The target is a TIGR03618 family F420-dependent PPOX class oxidoreductase from Actinomycetota: MSRRGIIRMTEAEVESYLTSGRDLQVASINADGTPHLVTMWFALVDGDLCFWTYGRSQKIVNLQRDPRVTVLVADGDVYEQLRGVSVAGTATVIEDRDEVNAIGEAVFEKYWMPITDEAVREGVHAMGAKRLGVRISLDKVVSWDHSKLEGAY

The starting binder is a 92-residue miniprotein: HPETQEYKLRRLAERALADPAAENVGELIFLVWELVDLGEITLEDGRYARDAMEEVQRKMAASPDANSHPNRVAATELMMALPEVKAWIKQQ

Computed backbone of the complex, before any changes:
């Protein structure tokens, strides 16, 4: 098996990696063709990678013009610890308020706490009033986990 | 004459500091987001906003009304907004 095959994550490992509290790097295409790169918090919603953001932001403007997107989650301080997941695809911009709020709740529960208080839910929804969602299917995934090399020669 | 964005930021921040109720906190947060997203905020004003929001957060937590429904709503909004402002400052 090649080194790339040895370090590849399984689908279950990709899902587990993406559910942990790590930052997402999001690359979109500016009007002049240069990349726009930002850090976002995100969650998996029904198997899709989702985030929410201010509806007038540059990344929303970019994705509404050209839906091509590449995203990355990666970590590790040294070679033997390097891990990551990269997804290339097209983004769906979500404007339906119930769907945007569902994305916001998923992001909130991932990075802060479970929503058991209706005041907290109302606060999450209030923060979403000027936001749109972005959904990216996990169709074209590249992954690596260098800790798998320690068990191989 | 129209109110400048810098003057409006200071006014809304002072109002939220004097009375950290849900309405005042919400107005401050949404102004800060609009200014940051449109690129209409200076680094100095961003640092001012961060400091004001942190003090509002402390005042809300210390209030005898901290557990009222409106204050729990506002506290949630502030809890979500503050890290975003701090991240924006760090990127400047």
């Amino acid at each position: 098996m090649s080194r790339r095959g040895i370090i590849r994550m399984t689908e279950a490992e990709v899902e587990s990696y993406l559910t942990s509290g790590r930052d997402l790097q999001v690359a979109s295409i500016n009007a002049d063709g240069t990349p726009h790169l930002v850090t976002m918090w995100f969650a998996l919603v029904d198997g899709d990678l989702c985030f929410w953001t201010y509806g007038r932001s540059q990344k929303i403007v970019n994705l509404q013009r050209d839906p091509r997107v590449t995203v990355l989650v990666a970590d590790g301080d040294v070679y033997e610890q390097l891990r990551g997941v990269s997804v290339a695809g097209t983004a769906t911009v979500i404007e339906d308020r119930d769907e945007v709020n569902a994305i916001g709740e998923a992001v909130f529960e991932k990075y802060w706490m479970p929503i058991t208080d209706e005041a907290v839910r109302e606060g999450v929804h209030a923060m979403g009033a000027k936001r749109l969602g972005v959904r990216i299917s996990l169709d074209k995934v590249v992954s690596w986990d260098h800790s798998k090399l320690e068990g191989a020669y | 004459h129209p109110e400048t964005q810098e003057y409006k930021l200071r006014r809304l921040a002072e109002r939220a500091l004097a009375d950290p109720a849900a309405e005042n906190v919400g107005e401050l947060i949404f102004l800060v987001w609009e200014l940051v997203d449109l690129g209409e905020i200076t680094l100095e004003d961003g640092r001012y906003a961060r400091d004001a929001m942190e003090e509002v957060q402390r005042k809300m937590a210390a209030s005898p009304d901290a557990n009222s429904h409106p204050n729990r709503v506002a506290a949630t909004e502030l809890m979500m907004a503050l890290p975003e402002v701090k991240a924006w400052i760090k990127q400047q």

The binder meets the site with two helices. Helix 4 lies against a largely nonpolar surface that includes target F108, W112, V124 and M127, while helix 2 reaches a more polar patch around target Y54 and R56. All structures and changes in binding described here are computed, not measured. Each candidate is compared with the working design, the best so far, which is initially the starting sequence.

The first candidate, D37L+T76F, ranks far worse. In the working design, binder D37 on helix 2 rests against target Y54, and T76 on helix 4 fits among target F108, V120 and G123. The candidate cannot be placed reliably, so its new contacts are unknown. Phenylalanine may be too large for the threonine's space, but the swaps are not separated here.

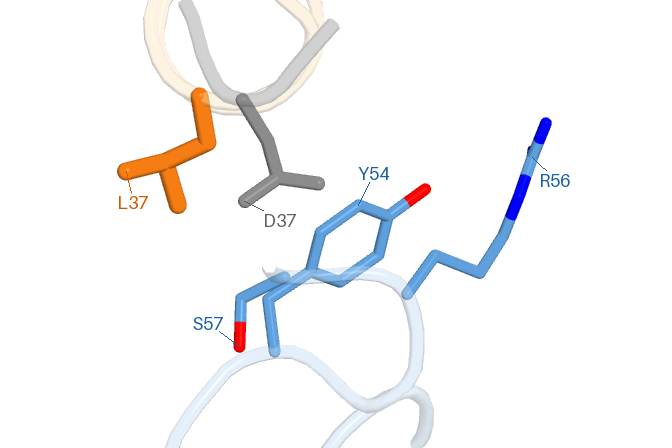
D37L is overlaid on the earlier pose, with the old side chain gray, the new one orange, and target Y54, R56 and S57 blue. The close-ups each come from a single predicted structure, whose polar contacts are dashed; the text counts only contacts that most of the models share.

With M80F, computed binding goes down sharply. Binder M80 extends from helix 4 into a pocket of target W52, F108, W112, V124 and M127. No dependable complex emerges with phenylalanine, whose rigid ring probably cannot follow the pocket as flexible methionine does.

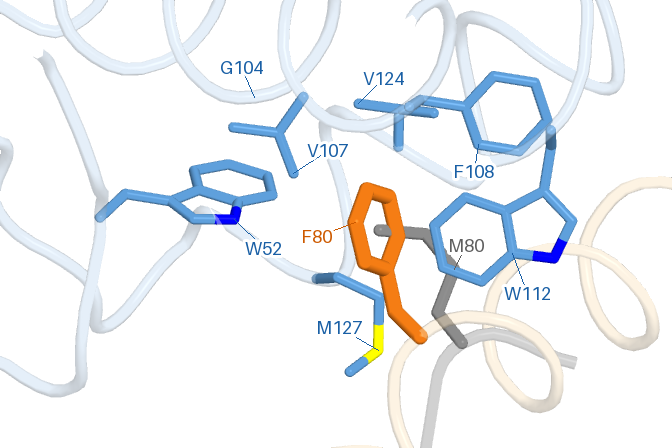
M80F is shown among target W52, F108, W112, V124 and M127.

L38R ranks far worse. Binder L38 on helix 2 leans against target R56, so the swap would bring positive charges together. Repulsion is a plausible cause, although the candidate's placement is uncertain.

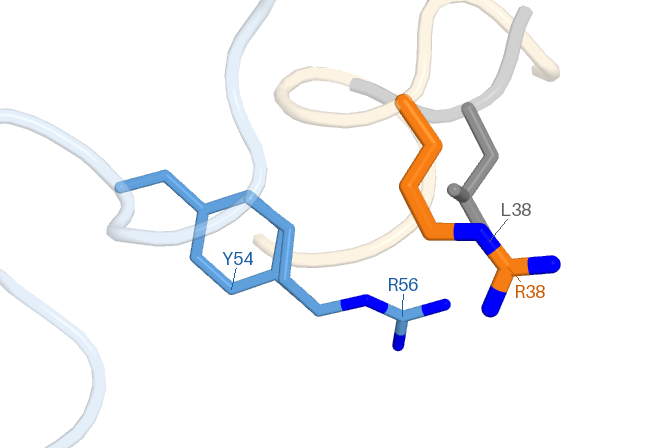
L38R is overlaid on the earlier pose beside target Y54 and R56.

For E34D+D37E, computed binding drops steeply. Binder E34 on helix 2 forms a salt bridge with target R56, near D37's contact with target Y54. Both swaps preserve charge but alter reach, and the binding geometry becomes unclear. Charge alone is apparently insufficient at one or both positions.

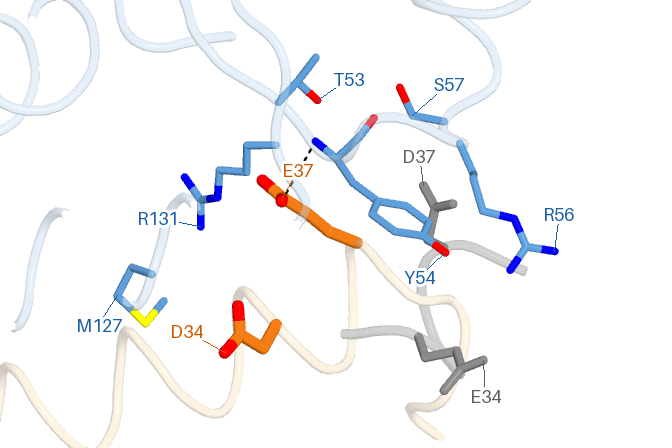
E34D+D37E is shown with target T53, Y54, R56 and R131.

The M80W candidate ranks much worse. Tryptophan is bulkier still than phenylalanine, and no trustworthy arrangement replaces methionine's fit against target F108, W112 and their neighbors. Together, the aromatic swaps suggest that this pocket selects for shape as well as hydrophobicity.

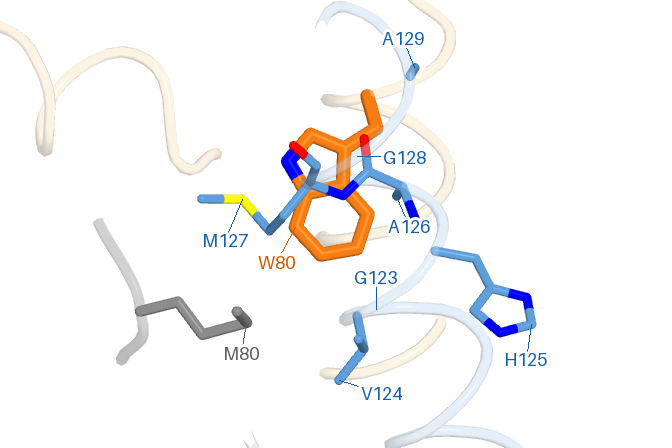
M80W is overlaid on the earlier pose near target G123, V124 and M127.

V73N+E77R sends computed binding far down. On binder helix 4, V73 touches target A119 and E122, while E77 lies along target G123, A126 and M127. Making the first polar while lengthening the second and reversing its charge may spoil this close fit between helices. Without a reliable structure or separate swaps, neither can be singled out.

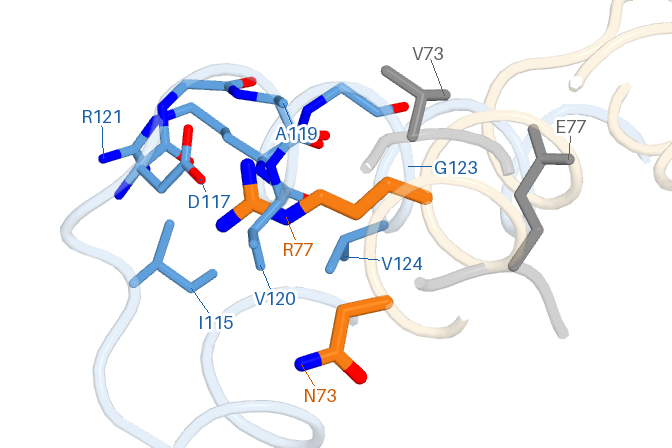
V73N+E77R is overlaid on the earlier pose along target A119, E122 and G123.

F30I+H69V ranks far worse. Binder F30 on helix 2 only grazes target A126 and K130, whereas H69 on helix 4 contacts target A119 and hydrogen-bonds to E122. Valine cannot supply that bond, which may contribute, but the swaps come together and their new contacts are unresolved.

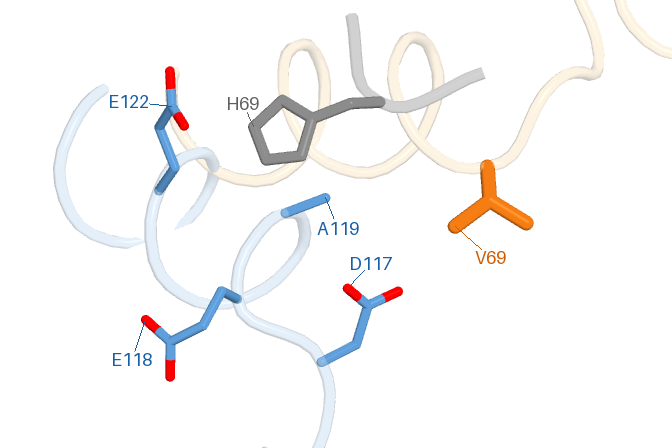
H69V is overlaid on the earlier pose near target A119 and E122.

Computed binding falls a long way with E34A. Alanine removes the carboxylate that pairs with target R56, and the binder no longer has a well-defined placement. The salt bridge seems to help anchor helix 2.

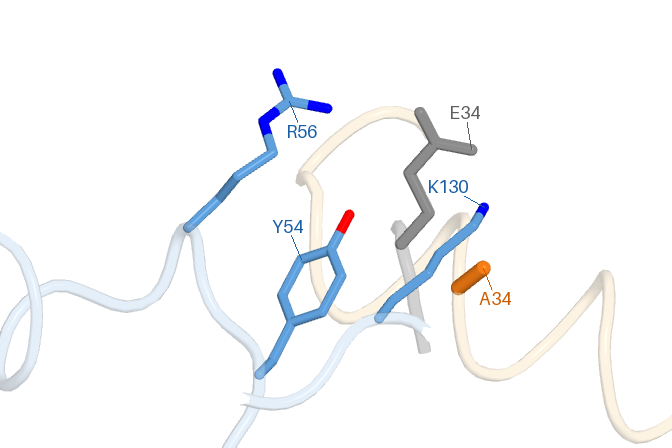
E34A is overlaid on the earlier pose with target Y54, R56 and K130.

E34W also ranks far worse. Tryptophan offers target R56 a broad ring instead of a negative charge, and no convincing complex results. With small and large neutral replacements both faring badly, as did the pair containing aspartate, binder position 34 appears to need glutamate's charge and perhaps its length.

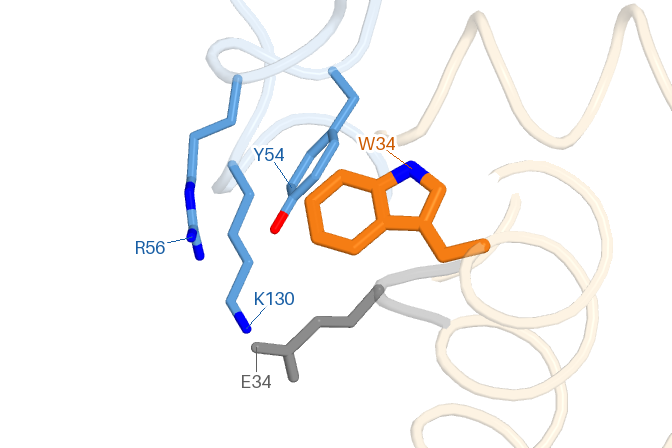
E34W is overlaid on the earlier pose beside target Y54, R56 and K130.

P83S ranks better. Binder P83 on helix 4 has no consistent target contact, but serine sits against target W41 and W112 and hydrogen-bonds to W112. Binder E84 and A87 also gain contact with target W41. Because proline interrupts a helix's backbone hydrogen bonding, its removal may let this stretch settle against the target, besides adding a useful hydroxyl. P83S enters the working design.

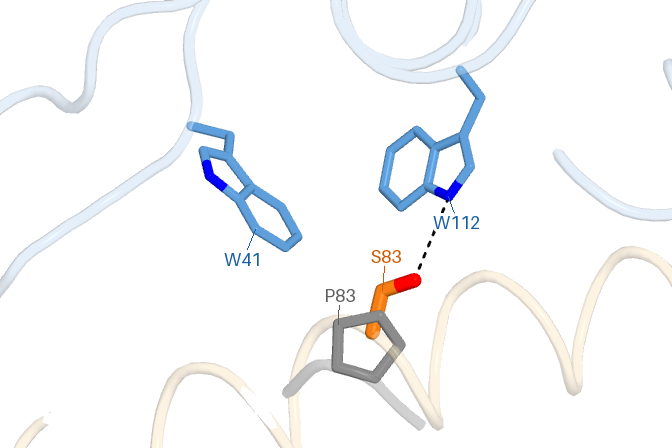
P83S is shown with target W41 and W112.

With Q5N+Q91R, computed binding goes up. Binder position 5 on helix 1 makes no lasting target contact with either side chain. On helix 4, Q91 merely brushes target T39, whereas arginine rests against it and forms a salt bridge with target D23. Elsewhere, binder D37 gains a hydrogen bond to target T53, and binder M80 loses contact with target W52. The new charge pair is a likely contributor, though it is not isolated. Both swaps are carried forward.

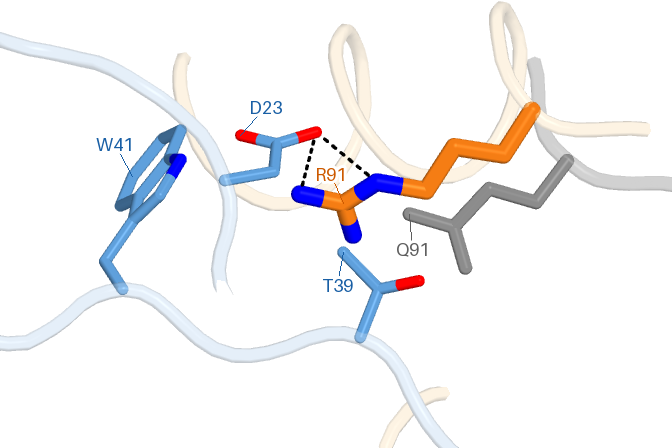
Q91R is shown with target D23, T39 and W41.

H69L ranks far worse. Leucine could in principle cover target A119, but it cannot reproduce histidine's hydrogen bond to target E122, and the binder's position becomes uncertain. This single swap suggests that nonpolar contact is not enough here.

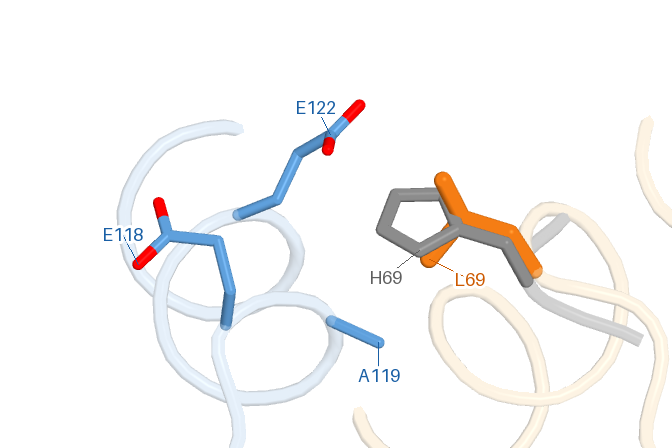
H69L is overlaid on the earlier pose near target E118, A119 and E122.

D37F leaves computed binding about the same. In the current working design, binder D37 hydrogen-bonds to target T53, touches Y54 and forms a salt bridge with K59. Phenylalanine gives up the polar interactions and lies against target Y54 and R131, while binder E34 loses contact with Y54. The ring's packing may offset these losses. The working design keeps aspartate.

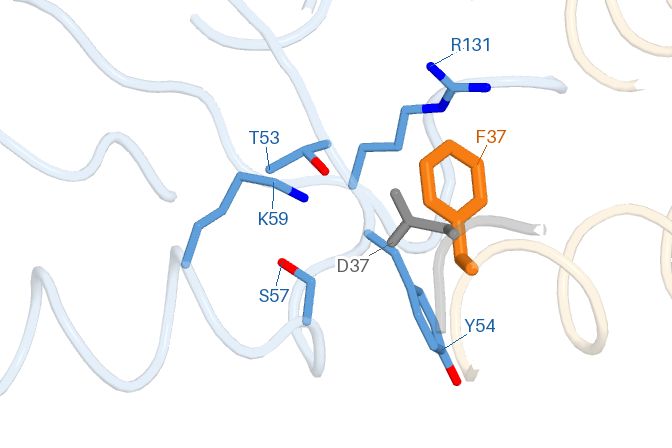
D37F is shown among target T53, Y54, K59 and R131.

Computed binding rises with W33S. On binder helix 2, tryptophan lies against target Y54, K130 and R131; serine instead hydrogen-bonds to Y54 and R131. Binder F30 shifts from target K130 to A126 and M127, and binder D37 fits more closely against target T53, although binder E34 and L38 lose interactions with target Y54. The smaller, polar side chain may let the helix seat more favorably. The swap is kept.

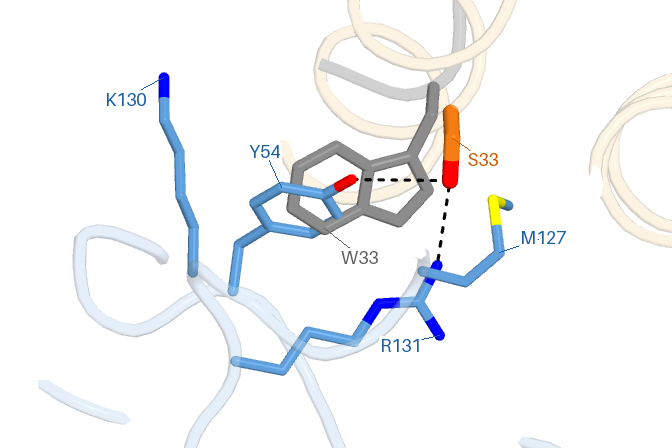
W33S is shown with target Y54, M127, K130 and R131.

D37E ranks about level with the working design. Glutamate retains the interactions with target T53 and K59 and the contact with Y54, trading a hydrogen bond to the Y54 backbone for a salt bridge with target R131. The exchange appears even, and aspartate stays. This tolerance points toward T76F and E34D as the costly members of the earlier pairs, although the surrounding sequence has since changed.

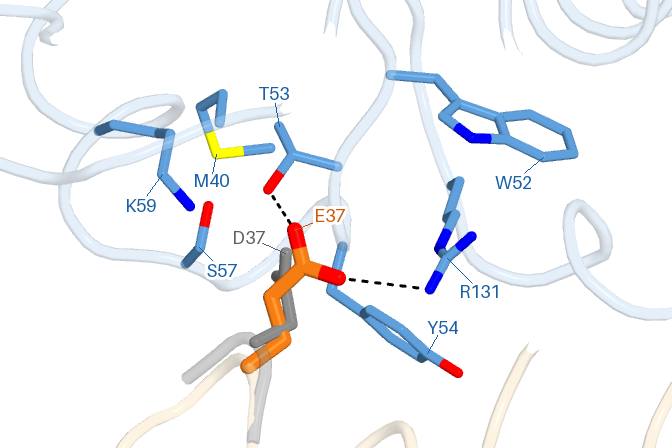
D37E is shown with target T53, Y54, K59 and R131.

H69I+R91H ranks worse. Binder I69 only skims target A119 and E122, without histidine's hydrogen bond. Binder H91 hydrogen-bonds to target D23 but lacks arginine's salt bridge and its contact with target T39. Binder E84 gains contact with target W41, while binder F30 leaves target A126 and M127 and binder S33 loses its bond to target Y54. Either swap could account for the decline, and neither is kept.

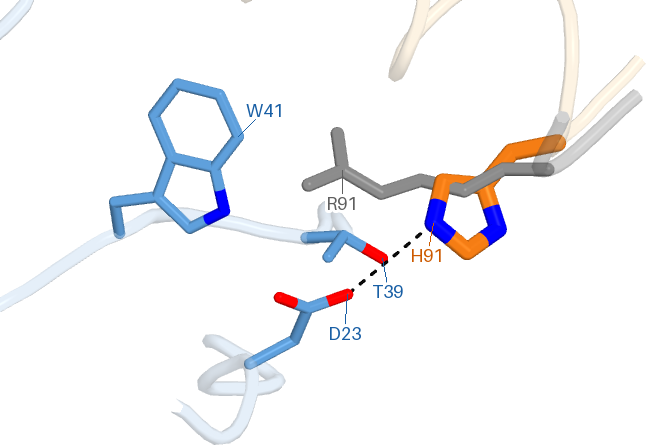
R91H is shown with target D23, T39 and W41.

The best design overall carries Q5N+W33S+P83S+Q91R, ranks far better than the start and has a confidently predicted interface: HPETNEYKLRRLAERALADPAAENVGELIFLVSELVDLGEITLEDGRYARDAMEEVQRKMAASPDANSHPNRVAATELMMALSEVKAWIKRQ

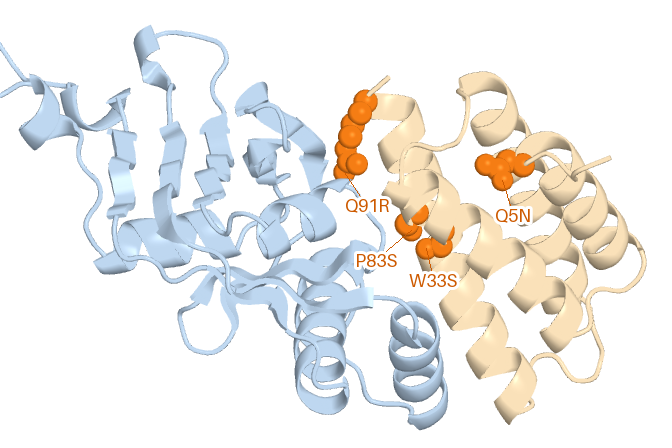
The whole final complex is shown with the target pale blue, the binder pale orange and side chains that differ from the start as orange spheres.

On binder helix 4, the predictions favor flexible methionine at 80 in the pocket around target F108 and W112, and histidine at 69 to hydrogen-bond with target E122. They favor serine over proline at 83, beside target W41 and W112. Paired swaps give less direct support for arginine at 91 opposite target D23, and for retaining binder V73, T76 and E77.

On binder helix 2, they favor a small hydrogen-bonding serine at 33 facing target Y54 and R131, with glutamate at 34 and leucine at 38 meeting target R56. Position 37 is more permissive, accepting either acid or phenylalanine. The choices predicted to weaken binding, and so best avoided, are aromatic rings at 80, aliphatic side chains at 69, loss of the acid at 34 and arginine at 38.